The binder covers a surface made mostly of β-strands on a DUF1934 domain-containing protein from Bacillales. Leucine, valine and phenylalanine side chains form a hydrophobic patch there, alongside a polar stretch rich in serine and histidine and loops carrying acidic residues.

Target sequence: MADSRKVLITLESVQDGSSHTHAYKGDWFRKEKSIFIRYIEPAVEGDTEAGEIRTLIRFRPEEMSVVRRGAIESEQLFVPGHRRAGSYQSQMTSLSLEAETLQLRLHAPGEDGVMKAMDTLPDQLPFTLEWEYELYVGDQMSGRFHIRLHIQEEQN

The starting design is a helical minibinder of 72 residues: SEEEQAAIIVLIMALIRNFFRGQFEAAREAGERILENYGDDLTPSERRTVEEAVDGKLTNERAQEFLRRAFL

Here is the predicted structure of the unmutated complex.
Amino acid sequence: MADSRKVLITLESVQDGSSHTHAYKGDWFRKEKSIFIRYIEPAVEGDTEAGEIRTLIRFRPEEMSVVRRGAIESEQLFVPGHRRAGSYQSQMTSLSLEAETLQLRLHAPGEDGVMKAMDTLPDQLPFTLEWEYELYVGDQMSGRFHIRLHIQEEQN
Amino acid sequence: SEEEQAAIIVLIMALIRNFFRGQFEAAREAGERILENYGDDLTPSERRTVEEAVDGKLTNERAQEFLRRAFL
Repeated sequence: MADSRKVLITLESVQDGSSHTHAYKGDWFRKEKSIFIRYIEPAVEGDTEAGEIRTLIRFRPEEMSVVRRGAIESEQLFVPGHRRAGSYQSQMTSLSLEAETLQLRLHAPGEDGVMKAMDTLPDQLPFTLEWEYELYVGDQMSGRFHIRLHIQEEQN
Repeated sequence: SEEEQAAIIVLIMALIRNFFRGQFEAAREAGERILENYGDDLTPSERRTVEEAVDGKLTNERAQEFLRRAFL
């Protein structure tokens, strides 16, 4: 696992006008055509079935995948302008899901330090992954999510 | 069944949408219907979320935690 960097990951999520943020420590590493972000979601207090989840995100300009393992086993592909099948499984639940991706973008500081959308993979921190999608459970649109994942170098 | 699990999730997401929109009575009523129709089939996290909505104890933080863990 060459070239991994320790990062602070701030997840910002908006659904129906409700916004929240949550932070994780993780790793960022780059391969020739993709970047990867990896982090652990800790177990939830007071929920015996809400154990740890390990999340791996692979980003390319044309698509992003999110794979989760642990208390939840899931895989979801996000392709802009397309509706793609995914899966979700926990101890008691198994679902077939689809995500229709409305946008998928990467933002990084330009020469003036202002964040702007990029059409190439970042060589350095910080950067933000942004995607917006509609979730289908069966044939029914069940929610719309707007996610920003802010990735920055971990501070001591 | 998968069809039943999907129906439950759809109903809970609608409950949470009402809650985020400040439609607290609608969320409570949706939760009561879920308990009536599916009470024995809910996961612990689903039951907690639904019961909190019915009891007027659901918070933005708890609803967001449910969605985040389920559907990053």

Nothing here has been measured: both the structures and the effects of the mutations are computed predictions. Each mutant is made from the running best, initially the starting design, and compared with it.

## Ala6 to Leu

Changing Ala6 to Leu in binder helix 1 is predicted to be harmful. Alanine only grazes target Leu95 and Val137, whereas leucine rests against both, but binder Glu2 loses its hydrogen bonds to target Ser96. The extra bulk may displace the start of the helix.

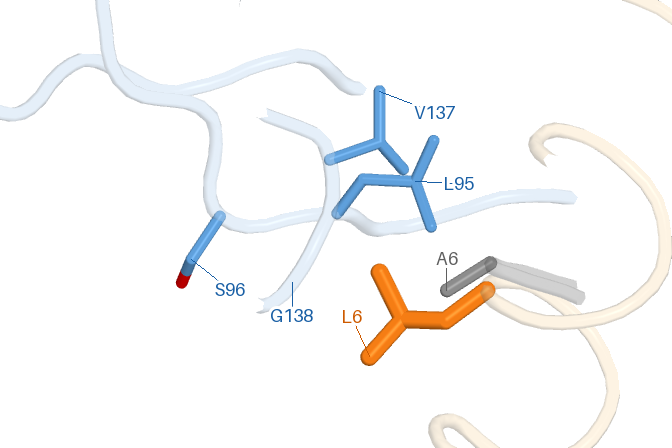
Ala6 to Leu, with the old side chain in gray, the new one in orange, and target Leu95, Ser96, Val137 and Gly138 in blue. Throughout, dashed lines are the polar contacts of just the one model drawn; the text goes by what most predictions agree on, which may be fewer bonds.

## Phe71 to Val

Computed binding goes down with Phe71 to Val in helix 4. The ring lies against target Leu97, Leu135 and Phe145. Valine no longer reaches Leu97 and also loses a backbone hydrogen bond to target Tyr133. It is probably too small to fill this hydrophobic site.

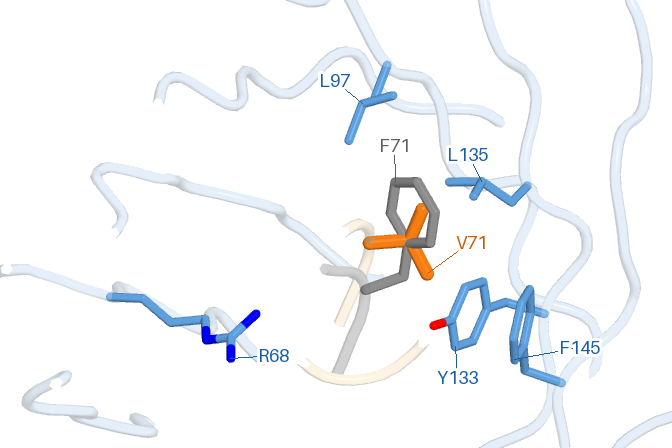
Phe71 to Val, with target Leu97, Tyr133, Leu135 and Phe145.

## Val10 to Tyr

Val10 to Tyr, in helix 1, leaves predicted affinity about the same and is not kept. Tyrosine retains valine's contact with target Gln140 and exchanges target Val137 for Ser142. Some contacts disappear elsewhere, including the salt bridge from binder Arg17 to target Asp16, with no evident net cost.

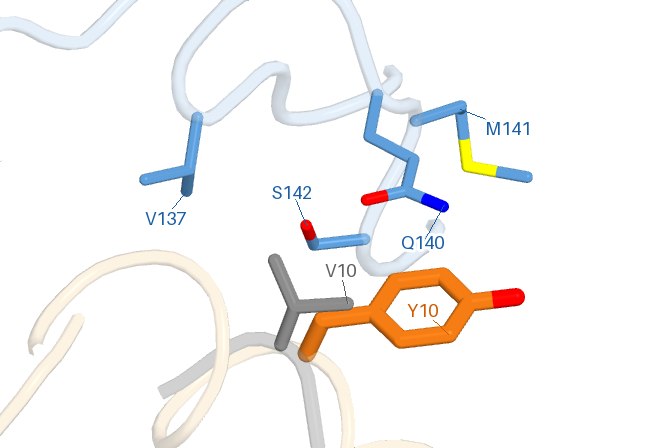
Val10 to Tyr, beside target Val137, Gln140, Met141 and Ser142.

## Arg69 to Glu

The calculation strongly disfavors Arg69 to Glu in helix 4. Arginine lies along target Val44, Ala50 and Ile53 and hydrogen-bonds to the backbone of target Pro42 and Gly51. Glutamate loses all of this and brings a negative charge near target Asp47, so repulsion probably compounds the loss.

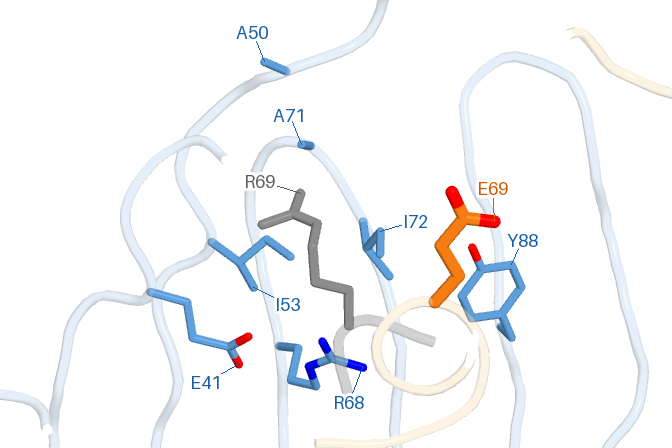
Arg69 to Glu, with target Glu41, Ala50, Ile53 and Arg68.

## Leu67 to Ala

Predicted affinity is lower for Leu67 to Ala in helix 4. Leucine sits against target Gln15, which alanine hardly reaches. Binder Met13 also loses its contacts with target Leu135, Ser142 and Phe145, suggesting that the leucine helps seat helix 1 as well.

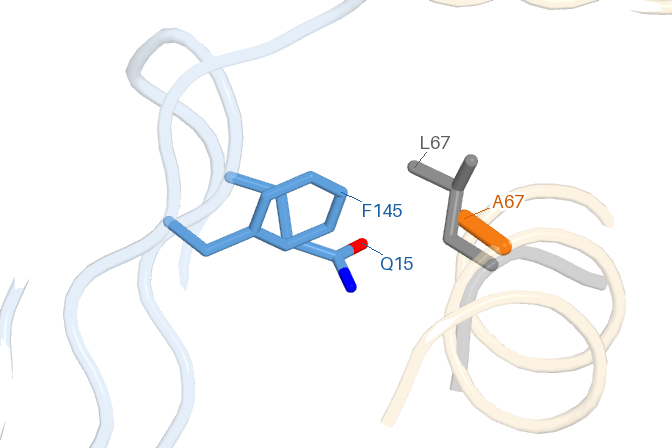
Leu67 to Ala, near target Gln15 and Phe145.

## Arg68 to Pro

Mutating binder Arg68 to Pro sends computed binding sharply down. Arginine contacts target His22, hydrogen-bonds to target Tyr24 and bonds through its backbone to the target's own Arg68. Proline touches only target His20. It also lacks the amide hydrogen needed within a helix, so it may distort the end of helix 4.

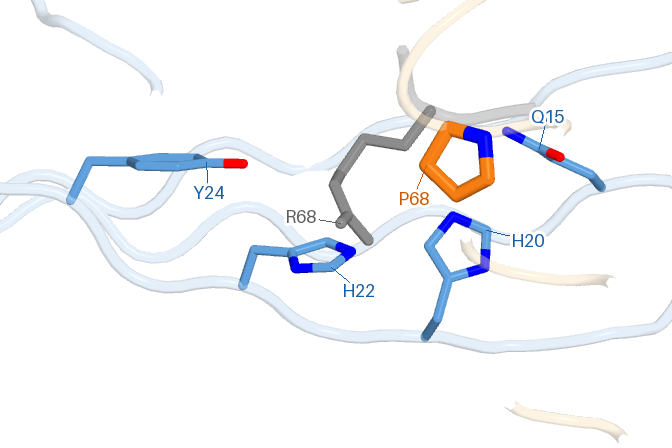
Binder Arg68 to Pro, with target Gln15, His20, His22 and Tyr24.

## Glu65 to Asp

Glu65 to Asp in helix 4 is predicted to be harmless but offers no gain, so the running best stands. The shorter acid gives up contact with target Val44 and just brushes target His22, to which binder Arg68 gains a hydrogen bond. The contact with target Val44 seems dispensable here.

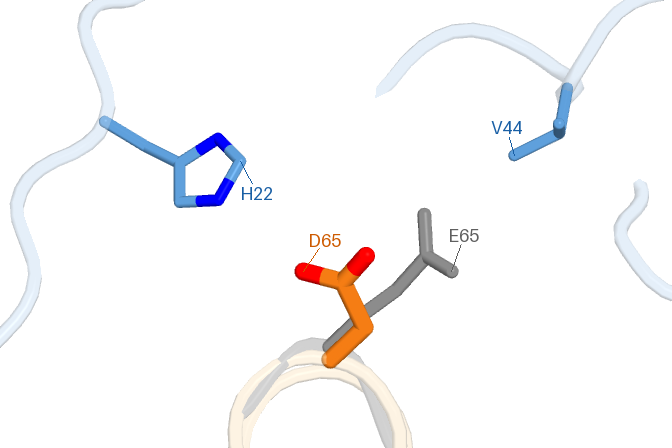
Glu65 to Asp, with target His22 and Val44.

## Gln5 to Asp

Gln5 to Asp in helix 1 is predicted to be helpful, and this mutant becomes the running best. Aspartate keeps the contact with target Thr93 and the hydrogen bond to the backbone of target Ser94, while dropping the one to target Met92. The contacts do not explain the gain, though an acid near a helix's amino terminus can stabilize it through the helix dipole.

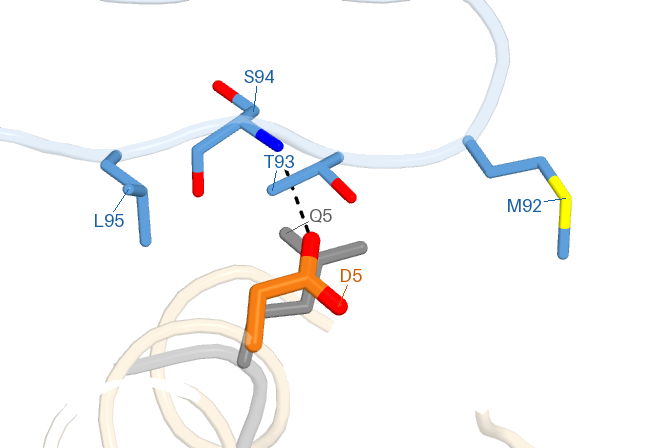
Gln5 to Asp, alongside target Met92, Thr93, Ser94 and Leu95.

## Ile9 to Met

Computed binding goes up with Ile9 to Met in helix 1, which is carried forward with Asp5. Both side chains lean on target Leu95 and Val137. Elsewhere, binder Arg21 gains a salt bridge to target Asp16 and binder Asn60 a hydrogen bond to target Ser18, while binder Leu67 leaves target Gln15. Flexible, unbranched methionine may let the binder settle differently.

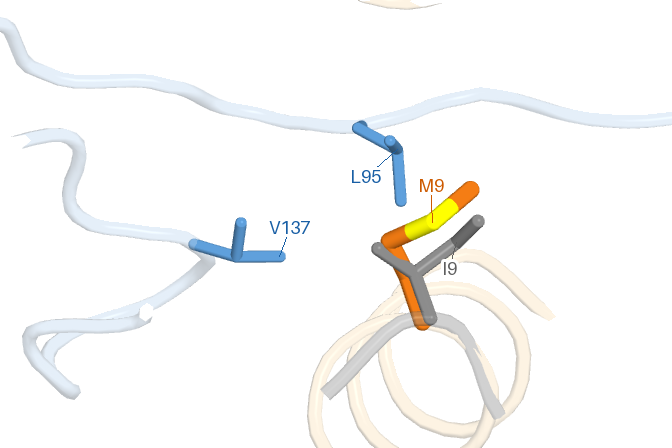
Ile9 to Met, with target Leu95 and Val137.

## Ser45 to Asp

In helix 3, Ser45 to Asp is disfavored by the calculation. Serine makes only glancing contact with target Asp47, as aspartate does with target Glu49, and binder Arg68 loses a hydrogen bond to target His20. Adding negative charge beside this acidic loop is a plausible cause.

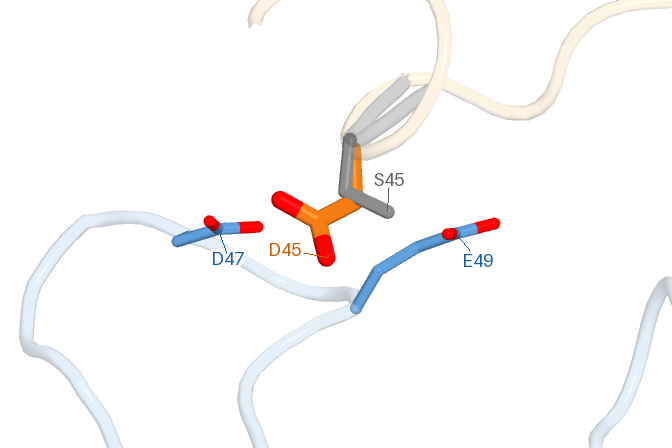
Ser45 to Asp, near target Asp47 and Glu49.

## Arg68 to Leu

Predicted affinity is essentially unchanged by binder Arg68 to Leu, and arginine stays. Leucine trades hydrogen bonds to target His20 and Tyr24 for packing against target Leu11 and Ser13. Arginine's polar contacts thus look replaceable, which suggests that proline's penalty comes largely from its effect on the backbone.

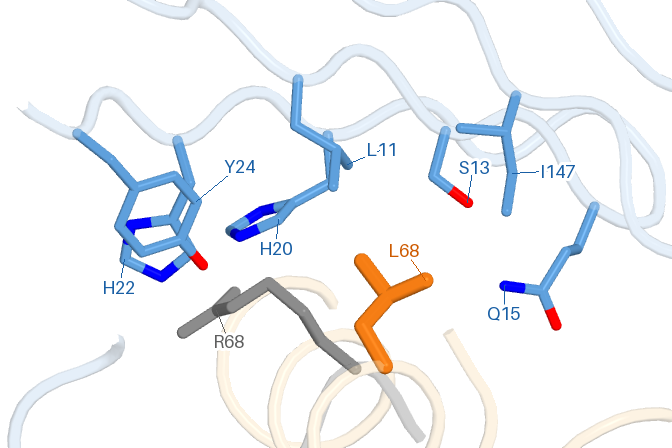
Binder Arg68 to Leu, with target Leu11, Ser13, His20, His22 and Tyr24.

## Ala70 to Ile

Ala70 to Ile, near the end of helix 4, lowers computed binding. The backbone hydrogen bond to target Arg68 survives, and isoleucine adds contact with target Tyr88. However, the contacts of helix 1 rearrange, and binder Glu2 loses its hydrogen bonds to target Ser96. Making room for the branched side chain may cost more than it returns.

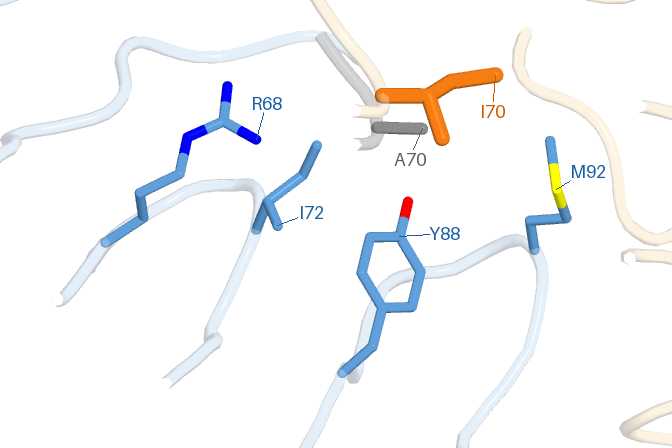
Ala70 to Ile, with target Arg68, Ile72, Tyr88 and Met92.

## Arg69 to Met

Changing binder Arg69 to Met is predicted to be harmful. Methionine preserves the contact with target Ile53 and the backbone hydrogen bond to target Arg68, but no longer touches target Val44 and Ala50 or bonds to the backbone of Pro42 and Gly51. Together with the larger penalty for glutamate, this suggests that the site prefers arginine's positive, hydrogen-donating tip.

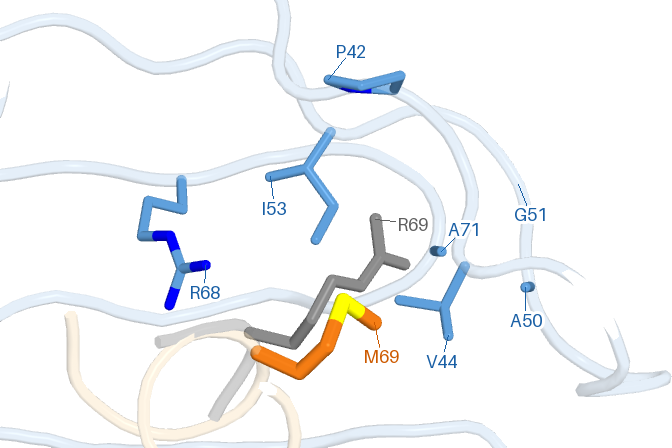
Arg69 to Met, with target Pro42, Val44, Ala50, Gly51 and Ile53.

## Val10 to Trp

With binder Val10 to Trp, predicted affinity is lower. Like tyrosine, tryptophan leaves target Val137 and lies against Gln140 and Ser142, and it adds a hydrogen bond to the backbone of target Met141. These contacts do not explain why it fares worse. The larger ring may fit less easily, although tyrosine was assessed in an earlier running best.

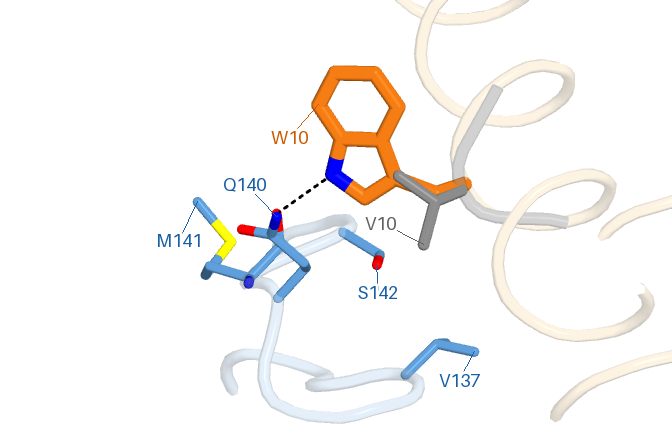
Val10 to Trp, beside target Val137, Gln140, Met141 and Ser142.

## Met13 to Leu

The calculation is indifferent to Met13 to Leu in helix 1, so methionine remains. It spans target Leu135, Ser142 and Phe145, of which leucine keeps only Ser142. Gains elsewhere may compensate: binder Leu67 returns to target Gln15, and the backbone of binder Leu72 hydrogen-bonds to target Tyr133.

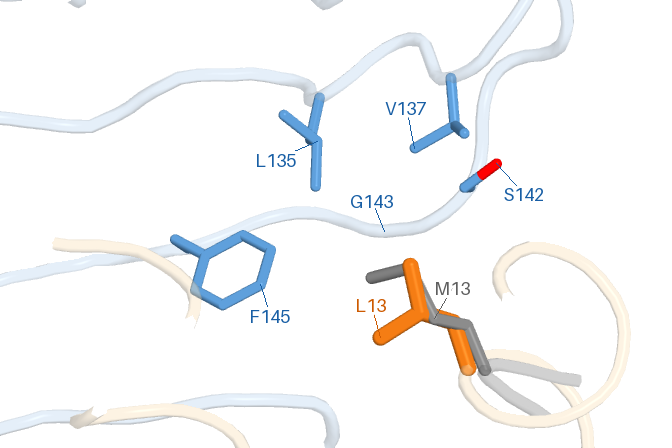
Met13 to Leu, with target Leu135, Ser142 and Phe145.

## Asn60 to Ser

Computed binding holds steady with Asn60 to Ser in helix 4, and the mutation is not adopted. Asparagine hydrogen-bonds to target Ser18, whereas serine sits against target His20 and bonds to it through the binder backbone. Either small polar residue appears to suit this polar stretch.

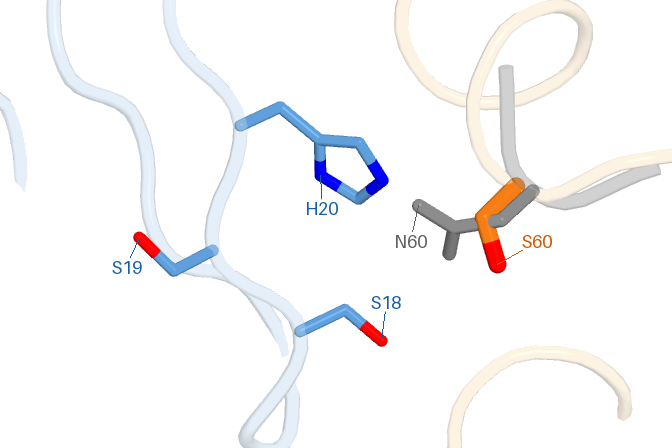
Asn60 to Ser, alongside target Ser18, Ser19 and His20.

## Gln64 to Trp

Predicted affinity is higher for Gln64 to Trp in helix 4, and the mutation joins the running best. Glutamine hydrogen-bonds to target Gln15 and Ser18 and touches His20. Tryptophan still bonds to Ser18 while spreading across target Ser13, Val14, Gln15, Ser18, Ser19, His20 and Phe145. The indole probably helps by burying a broad area of strand while still offering a hydrogen bond donor.

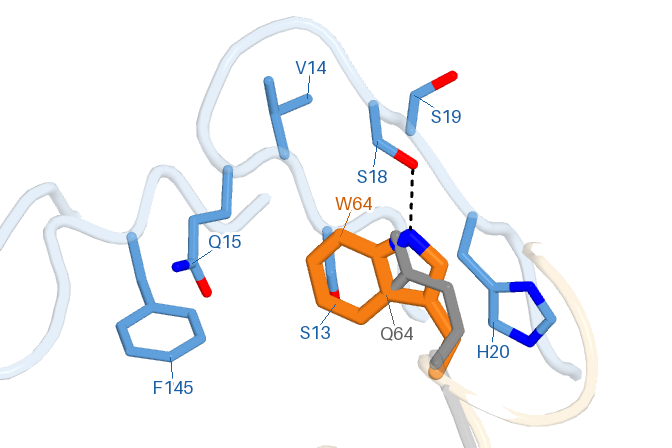
Gln64 to Trp, with target Ser13, Gln15, Ser18, His20 and Phe145.

## Phe24 to Asp

Phe24 to Asp in helix 2 is predicted to be harmless, without benefit, and is not retained. Neither side chain has lasting contact with the target, which probably explains why so large a chemical change matters so little.

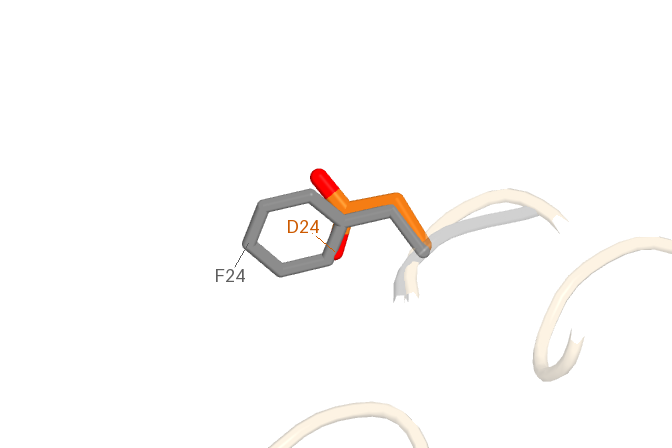
Phe24 to Asp, with no target residue near enough to be drawn.

## The resulting design

The best design overall combines Gln5 to Asp, Ile9 to Met and Gln64 to Trp. Its predicted affinity is much higher than that of the start, and its interface is modelled with confidence.

Final sequence: SEEEDAAIMVLIMALIRNFFRGQFEAAREAGERILENYGDDLTPSERRTVEEAVDGKLTNERAWEFLRRAFL

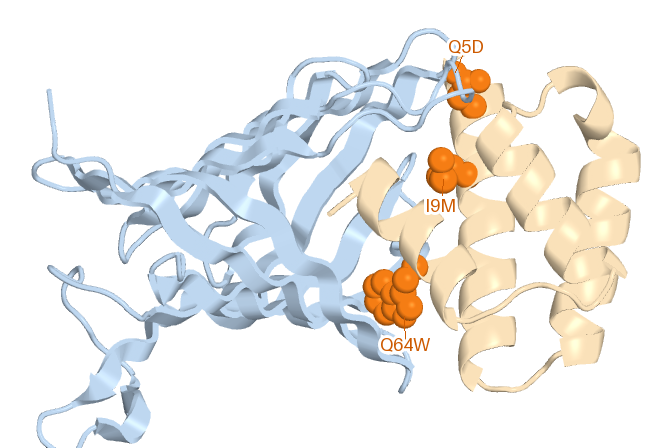
The whole final complex, with the target in pale blue, the binder in pale orange and the side chains that differ from the start as orange spheres.

## What the target wants from a binder

The predictions favor an interface carried by binder helices 1 and 4. On helix 1, they prefer aspartate at position 5, beside target Thr93 and Ser94, and methionine at 9, over target Leu95 and Val137. Valine suffices at 10, and methionine or leucine serves at 13.

On helix 4, they favor tryptophan at 64 across the target's polar strands, leucine over alanine at 67, and phenylalanine over valine at 71 on the hydrophobic patch. Position 69 does best with arginine, reaching the target backbone beside the acidic loop, while 68 accepts arginine or leucine. Binder positions 24, 60 and 65 tolerate the mutations tried.

The calculation most strongly disfavors glutamate at binder position 69 and proline at 68. It also argues against aspartate at 45 near the acidic loop, and against the added bulk of leucine at 6, tryptophan at 10 or isoleucine at 70. Each of these larger residues gains local contacts while computed binding falls, so a new contact is best judged together with what happens across the rest of the interface.